A binder at this site has to cover a cluster of aromatic and methionine side chains while accommodating the charged and polar groups around it, which are costly to bury without a partner. The target is a DUF2358 domain-containing protein from Cyanophyceae, and the binder is a nanobody. All structures and outcomes here are model predictions, plausible but not checked by experiment.

Target sequence: MDILSTLREDYARFPENQTYSIYAEDMTFADPMMRVQGRKQYQDMIHFLATWFQNIRLELHEMEQQGQVIHTRWTMGWTAPLPWRPRVTVTGRSELMVNETGQINRQIDYWDCSRWDLLRQHLPWGA

Starting nanobody: QVQLVESGGGLVQAGGSLRLSCAASGFNLSNSFMAWYRQAPGKEREWVAAIMLRLNPPRYADSVKGRFTISRDNAKNTVYLQMNSLKPEDTAVYYCNVFSFSIDGQIQSYWGQGTQVTVSA

Modelled complex:
């Protein structure tokens, strides 16, 4: 199964049963909130998300490879574990760089909103 | 050097209780996400319980709700898992995990070596 097909399946079942073998051991990940060094830490980040957030849904809108870079566009939502159960949504894009052995060695996520806008969604405004 | 040391495992009869401890050294637990996981032979590691800040309510997997209680003692830099009404299906190696962020957003994740819990019928 090629890397694009694997990524489509992984996005559809996120955060469950991710295919970590498509990532290089020394990969890096960054988004506006977090930076991750290494595949093991990336796995631990996914476990953290799955443990603390509920009803995680990742909807893939576009996926295209241009050279050694895979571009995705997506929307992710979750319900935070707070008494008022806020529903949080972020739309963004990812750049996943593929190394010479065919593994992802760098992923950068960009959000359409600021990290402050994301955090504000957790507040009980209008409740 | 960061270390997590689990203890308190052992052999216990069904219906019994055990208290697991996870003692941290080399860093402070007060602003960390703490979780217990377990892994039975031939099965995938599964999440059991989680705790972060004293103000946030602890979280539990459905299979252990009402029977297990996670707590922490910041003065002793230790997290506990009180396991009551134990069943044979609770038999597993229990692992402590600490997840935190540094000031610059770099994640830090540490695992202990695990402690065996065996519940006999």
């Amino acid at each position: 199964m090629d890397i694009l097909s694997t990524l489509r399946e992984d996005y559809a079942r996120f955060p469950e049963n991710q295919t970590y073998s498509i990532y290089a051991e020394d990969m890096t990940f960054a988004d506006p909130m977090m930076r991750v060094q290494g595949r093991k830490q990336y796995q631990d980040m996914i476990h953290f998300l799955a443990t603390w957030f509920q009803n995680i849904r990742l909807e893939l809108h576009e996926m295209e490879q241009q050279g050694q870079v895979i571009h995705t566009r997506w929307t992710m939502g979750w319900t935070a574990p707070l008494p008022w159960r806020p529903r949080v949504t972020v739309t963004g894009r990812s750049e996943l760089m593929v190394n010479e052995t065919g593994q992802i060695n760098r992923q950068i996520d960009y959000w359409d909103c600021s990290r402050w806008d994301l955090l504000r969604q957790h507040l009980p405004w209008g409740a | 050097q960061v270390q997590l040391v689990e203890s308190g495992g052992g052999l216990v009869q069904a219906g019994g209780s055990l208290r697991l401890s996870c003692a941290a050294s080399g860093f402070n637990l007060s602003n960390s996400f703490m979780a217990w996981y377990r892994q039975a032979p031939g099965k995938e590691r599964e999440w059991v319980a989680a705790i972060m800040l004293r103000l946030n309510p602890p979280r539990y997997a459905d299979s252990v709700k009402g029977r297990f209680t996670i707590s922490r003692d910041n003065a002793k830099n230790t997290v506990y898992l009180q396991m009551n009404s134990l069943k044979p299906e609770d038999t597993a190696v229990y692992y402590c995990n600490v997840f935190s962020f540094s000031i610059d957003g770099q994640i830090q994740s540490y695992w202990g070596q695990g402690t065996q819990v065996t519940v006999s019928a």

Numbering is sequential along each chain and follows no antibody scheme. At the start, the nanobody's CDRs cover target F48 and W52 in a helical stretch, and its CDR3 backbone hydrogen-bonds to target R35 in a strand. Each trial is made from, and compared with, the best design so far, called the parent.

## Trial 1: F33I

The nanobody's F33, in CDR1, rests against target F48 and W52. With isoleucine here, predicted affinity falls sharply, and the edit is dropped. The variant cannot be placed reliably on the target. A shorter, branched side chain probably cannot replace a flat ring against these aromatics.

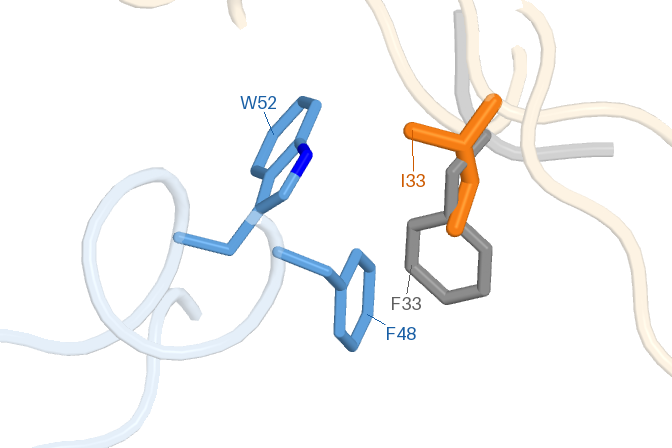
F33I beside target F48 and W52, with the old side chain in gray, the new one in orange and target residues in blue. Each close-up shows one of several predicted models, with close polar atoms joined by dashes; the discussion ignores those that don't recur across predictions.

## Trial 2: F33L+S109F

The same F33 becomes leucine, while CDR3 S109, which hydrogen-bonds to target D44, becomes phenylalanine. The variant is a far poorer predicted binder, so the parent stays. No dependable pose emerges. Loss of the ring would fit the previous trial, but replacing a hydroxyl with a bulky group beside an acid may also contribute.

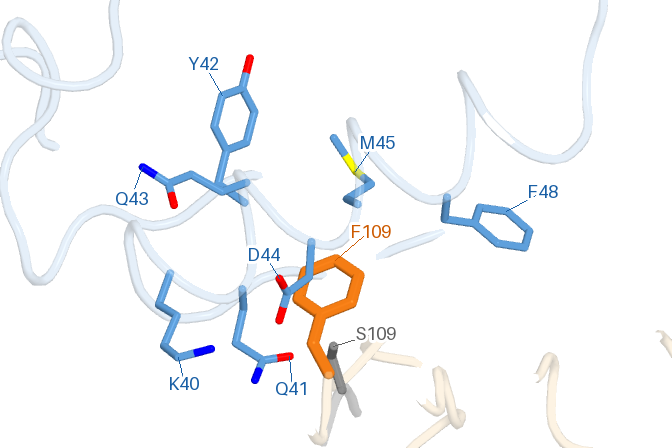
S109F laid onto the earlier design's pose, near target K40 through M45 and F48.

## Trial 3: I51V

I51 in CDR2 only grazes target W52. Shortening it to valine is predicted to be neutral and is not carried forward. The contact remains marginal, suggesting that the missing methyl group does little at the interface.

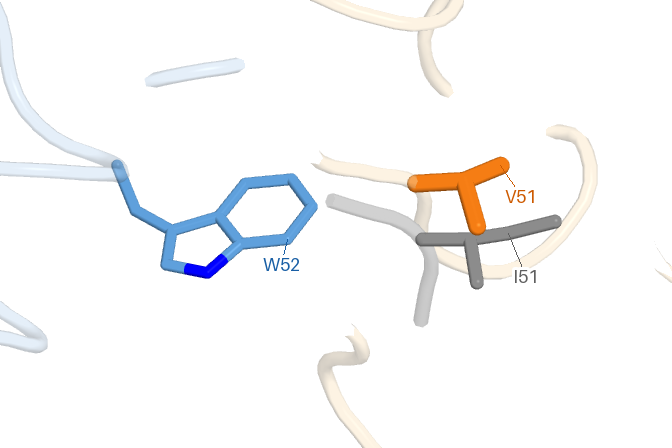
I51V next to target W52.

## Trial 4: R59L

CDR2 R59 hydrogen-bonds to the backbone of target T51 and lies against target Q54. Leucine leaves predicted affinity about the same, and the parent is retained. The new side chain meets target W52 and P81, so nonpolar packing may offset the lost hydrogen bond.

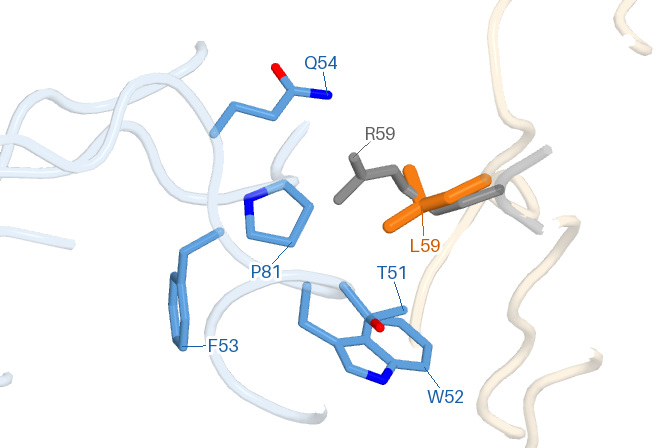
R59L among target T51, W52, F53, Q54 and P81.

## Trial 5: R59I+F101Y

Isoleucine replaces nanobody R59 beside target T51 and Q54, and a hydroxyl is added to CDR3 F101, which touches target M34 and F48. The pair is predicted to destabilize the complex greatly and is discarded. Its pose is too uncertain to give contacts. A buried hydroxyl or an awkward branched side chain could be responsible, but neither edit is tested alone.

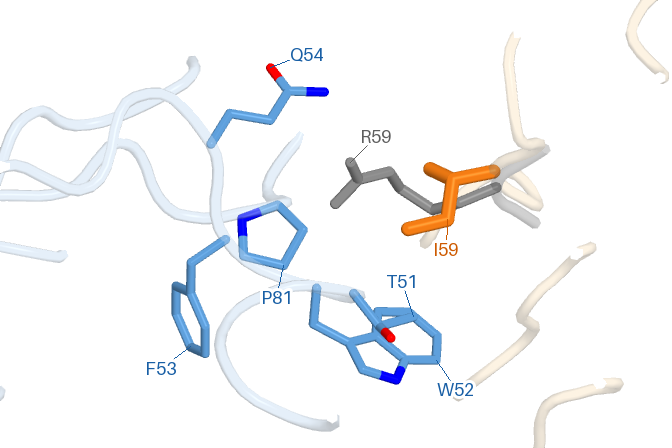
R59I with target T51, W52, F53, Q54 and P81.

## Trial 6: Q106M

Q106 in CDR3 makes only glancing contact with target R35, V36 and Q37. Predicted affinity rises with methionine, and this variant becomes the parent. M106 settles against target R35 and V36. Its flexible, nonpolar chain probably suits the valine and the arginine's hydrocarbon stem better than an amide does.

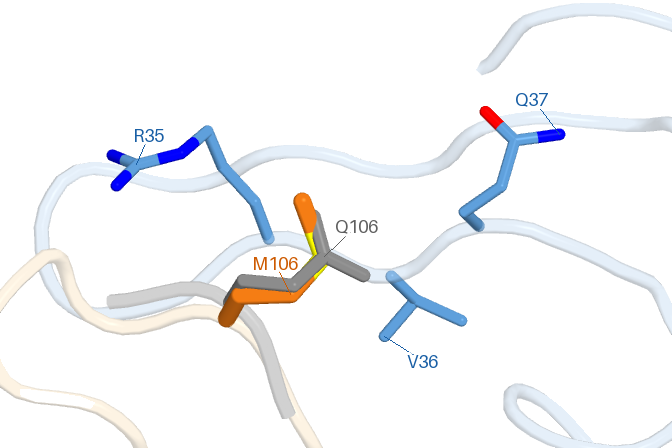
Q106M alongside target R35, V36 and Q37.

## Trial 7: P58K+F99W

CDR2 P58 has no persistent contact with the target, whereas CDR3 F99 sits against target D44, M45 and F48. Together the edits are expected to enhance affinity, and both are kept.

Nanobody K58 still has no steady partner and W99 has the same neighbors, but the pose shifts. Framework R45 forms a salt bridge with target D44, framework W47 reaches target H47, and CDR2 L55 meets target L82. Meanwhile, nanobody N56 loses its hydrogen bond and packing with target P81, and nanobody F101 leaves target M34. The larger ring may drive this rearrangement, though removing a proline could also free the backbone.

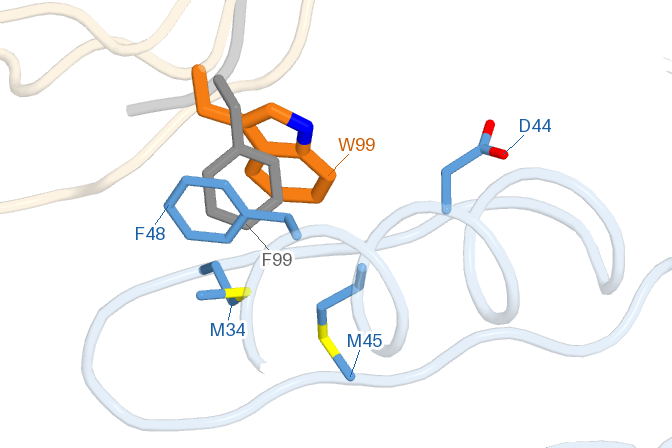
F99W near target M34, D44, M45 and F48, with the old binder laid onto the new pose.

## Trial 8: M52N+L55I

In CDR2, M52 touches target W52 and P81, and L55 touches target L82 and P83. The combination is predicted to be deleterious and is set aside. Nanobody N52 retains only target W52, and I55 only target P83. Weaker coverage of this nonpolar loop seems to outweigh new contacts from nanobody F33 to target P81 and from nanobody W99 to target M34.

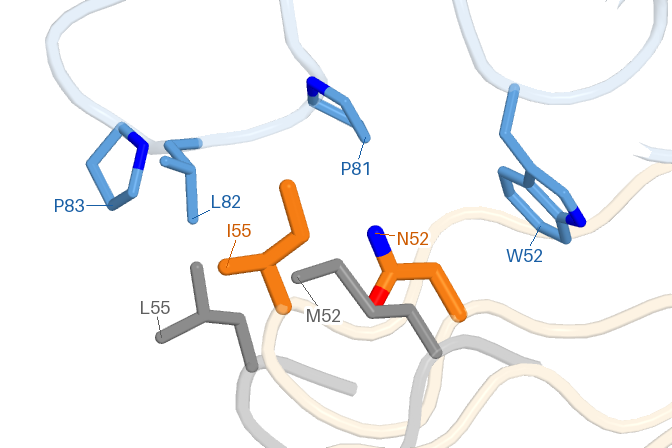
M52N+L55I facing target W52, P81, L82 and P83.

## Trial 9: N28T

CDR1 N28 has no lasting partner on the target. The threonine variant is an equally good predicted binder, or nearly so, and the parent stands. T28 makes no lasting contact either. Elsewhere, nanobody W99 gains target M34 and nanobody R45 is no longer near the like-charged target K40, apparently with little net effect.

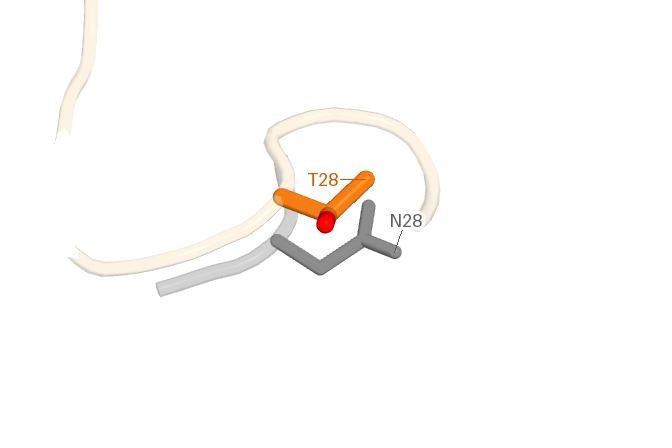
N28T, with no target residue close enough to draw.

## Trial 10: I107V

In the current pose, CDR3 I107 lies against target M33 and M34 and shares a backbone hydrogen bond with the former. Valine is expected to reduce affinity and is not adopted. The hydrogen bond survives, but packing against target M33 is lost, suggesting that valine is too small to fill this space.

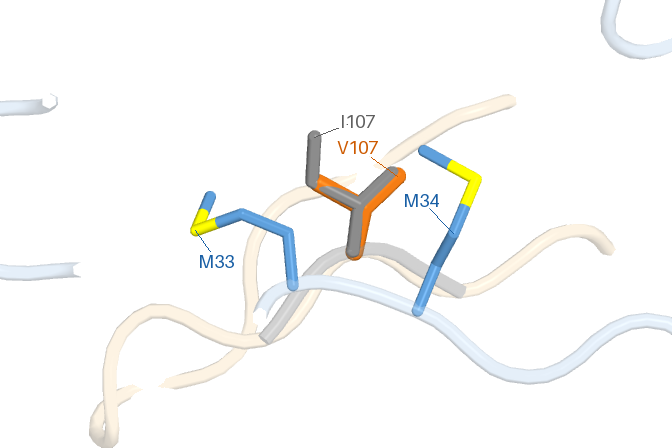
I107V beside target M33 and M34.

## Trial 11: M52L+D104G

Nanobody M52 spans target W52 and P81, while CDR3 D104 hydrogen-bonds through its backbone to target R115. Predicted affinity falls steeply, and neither edit is kept. G104 preserves that bond, but L52 misses target P81 and nanobody P57 loses target W52. Shorter reach at one position and added flexibility at the other are both plausible costs, although these modest contact changes hardly explain so large a fall.

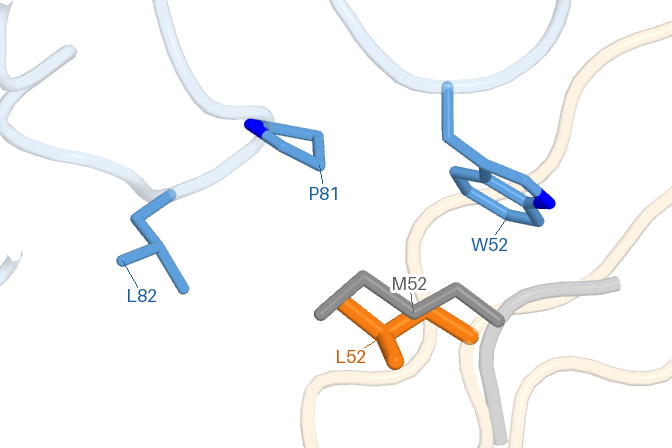
M52L near target W52, P81 and L82.

## Trial 12: P57I+I107L

CDR2 P57 leans on target W52, and CDR3 I107 on target M33 and M34. This pair is predicted to stabilize the complex and gives the next parent.

I57 keeps the contact with target W52. L107 holds its backbone bond and still touches target M34, but its side chain trades target M33 for F48. Nanobody W99 gains target M34 and framework W111 hydrogen-bonds to target D44, while nanobody L55 loosens from target L82 and P83. Better filling of the central nonpolar patch may explain the gain, which cannot be assigned to either edit alone.

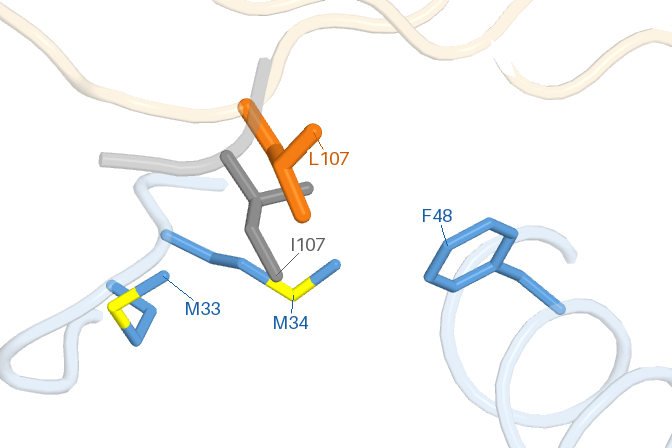
I107L with target M33, M34 and F48.

## Trial 13: F33V+R59K

Nanobody F33 still covers target F48 and W52, and nanobody R59 now also rests on that tryptophan. The variant is a much poorer predicted binder, leaving the parent in place.

V33 touches the same aromatics, and K59 contacts target T51 and W52, with a hydrogen bond to the T51 backbone. Nanobody L55 regains target L82, but in CDR3, W99 loses target D44 and L107 moves from target F48 back to M33. Valine probably supplies too little surface even with the same neighbors. That fits the other F33 replacements, though the lysine may share responsibility.

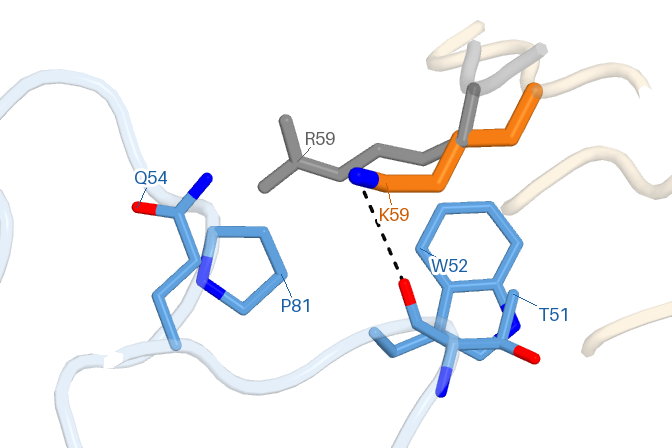
R59K among target T51, W52, Q54 and P81.

## Trial 14: L55F+S109M

CDR2 L55 now just brushes target L82, and CDR3 S109 scarcely reaches target Q41. The edits are predicted to be beneficial together, and both pass into the parent. F55 lies against target L82 and W84, and M109 against target Q41 and D44. Nanobody M52 also gains target L82, and the backbone bond to target R115 passes from nanobody G105 to D104. The larger side chains likely fill gaps at the edges of the site, although their separate contributions are unknown.

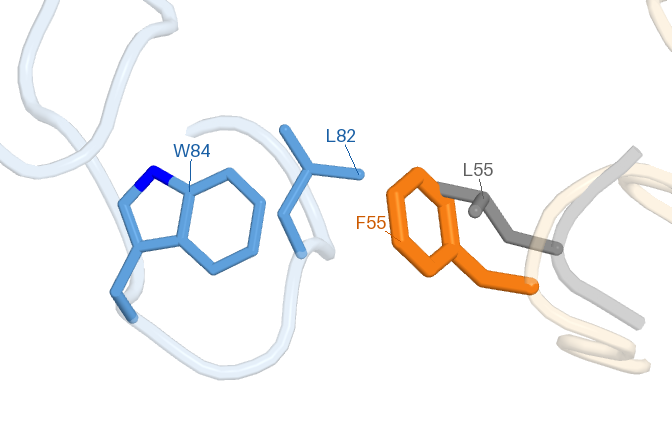
L55F beside target L82 and W84.

## Trial 15: S102D

CDR3 S102 makes no consistent contact with the target. Aspartate is predicted to be neutral, so serine stays. The new acid finds no steady partner either, which probably explains the lack of effect.

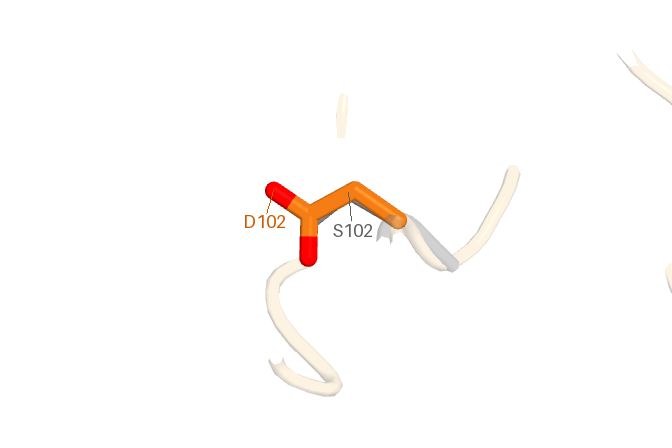
S102D, with no target residue within drawing distance.

## The resulting design

The best design overall comes from trial 14. It carries L55F+P57I+P58K+F99W+Q106M+I107L+S109M and is a far better predicted binder than the start, with a confidently modelled interface.

Final nanobody: QVQLVESGGGLVQAGGSLRLSCAASGFNLSNSFMAWYRQAPGKEREWVAAIMLRFNIKRYADSVKGRFTISRDNAKNTVYLQMNSLKPEDTAVYYCNVWSFSIDGMLQMYWGQGTQVTVSA

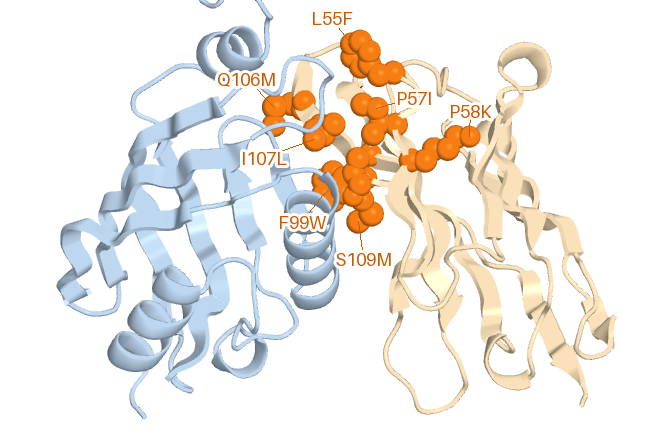
The whole final complex, with the target in pale blue, the binder in pale orange and side chains that differ from the start as orange spheres.

## What the predictions favor

The predictions favor broad nonpolar coverage of target F48 and W52. An aromatic ring at nanobody position 33 spans both, while nanobody A50, M52, I57 and R59 surround the tryptophan. Nanobody W99 and L107 supply bulky side chains against target M34 and F48.

Around this center, the favored side chains have reach: methionine at nanobody position 52 and phenylalanine at 55 for the target's P81 to W84 loop, methionine at 106 along target P32 to R35, and methionine at 109 beside target Q41 and D44. Of the retained edits, only Q106M shows its predicted benefit in isolation. Polar anchors complete the interface, with framework R45 and W111 engaging target D44 and the backbone at nanobody positions 104 and 107 bonding to target R115 and M33, respectively.

The predictions argue against shrinking nanobody position 107 to valine or replacing F33 with an aliphatic residue. Shorter side chains at nanobody position 52, and the R59I+F101Y pair, are also suspect, though that evidence comes from combined edits. Edits that leave a residue with little or no target contact, as at nanobody positions 28, 51 and 102, offer little on their own.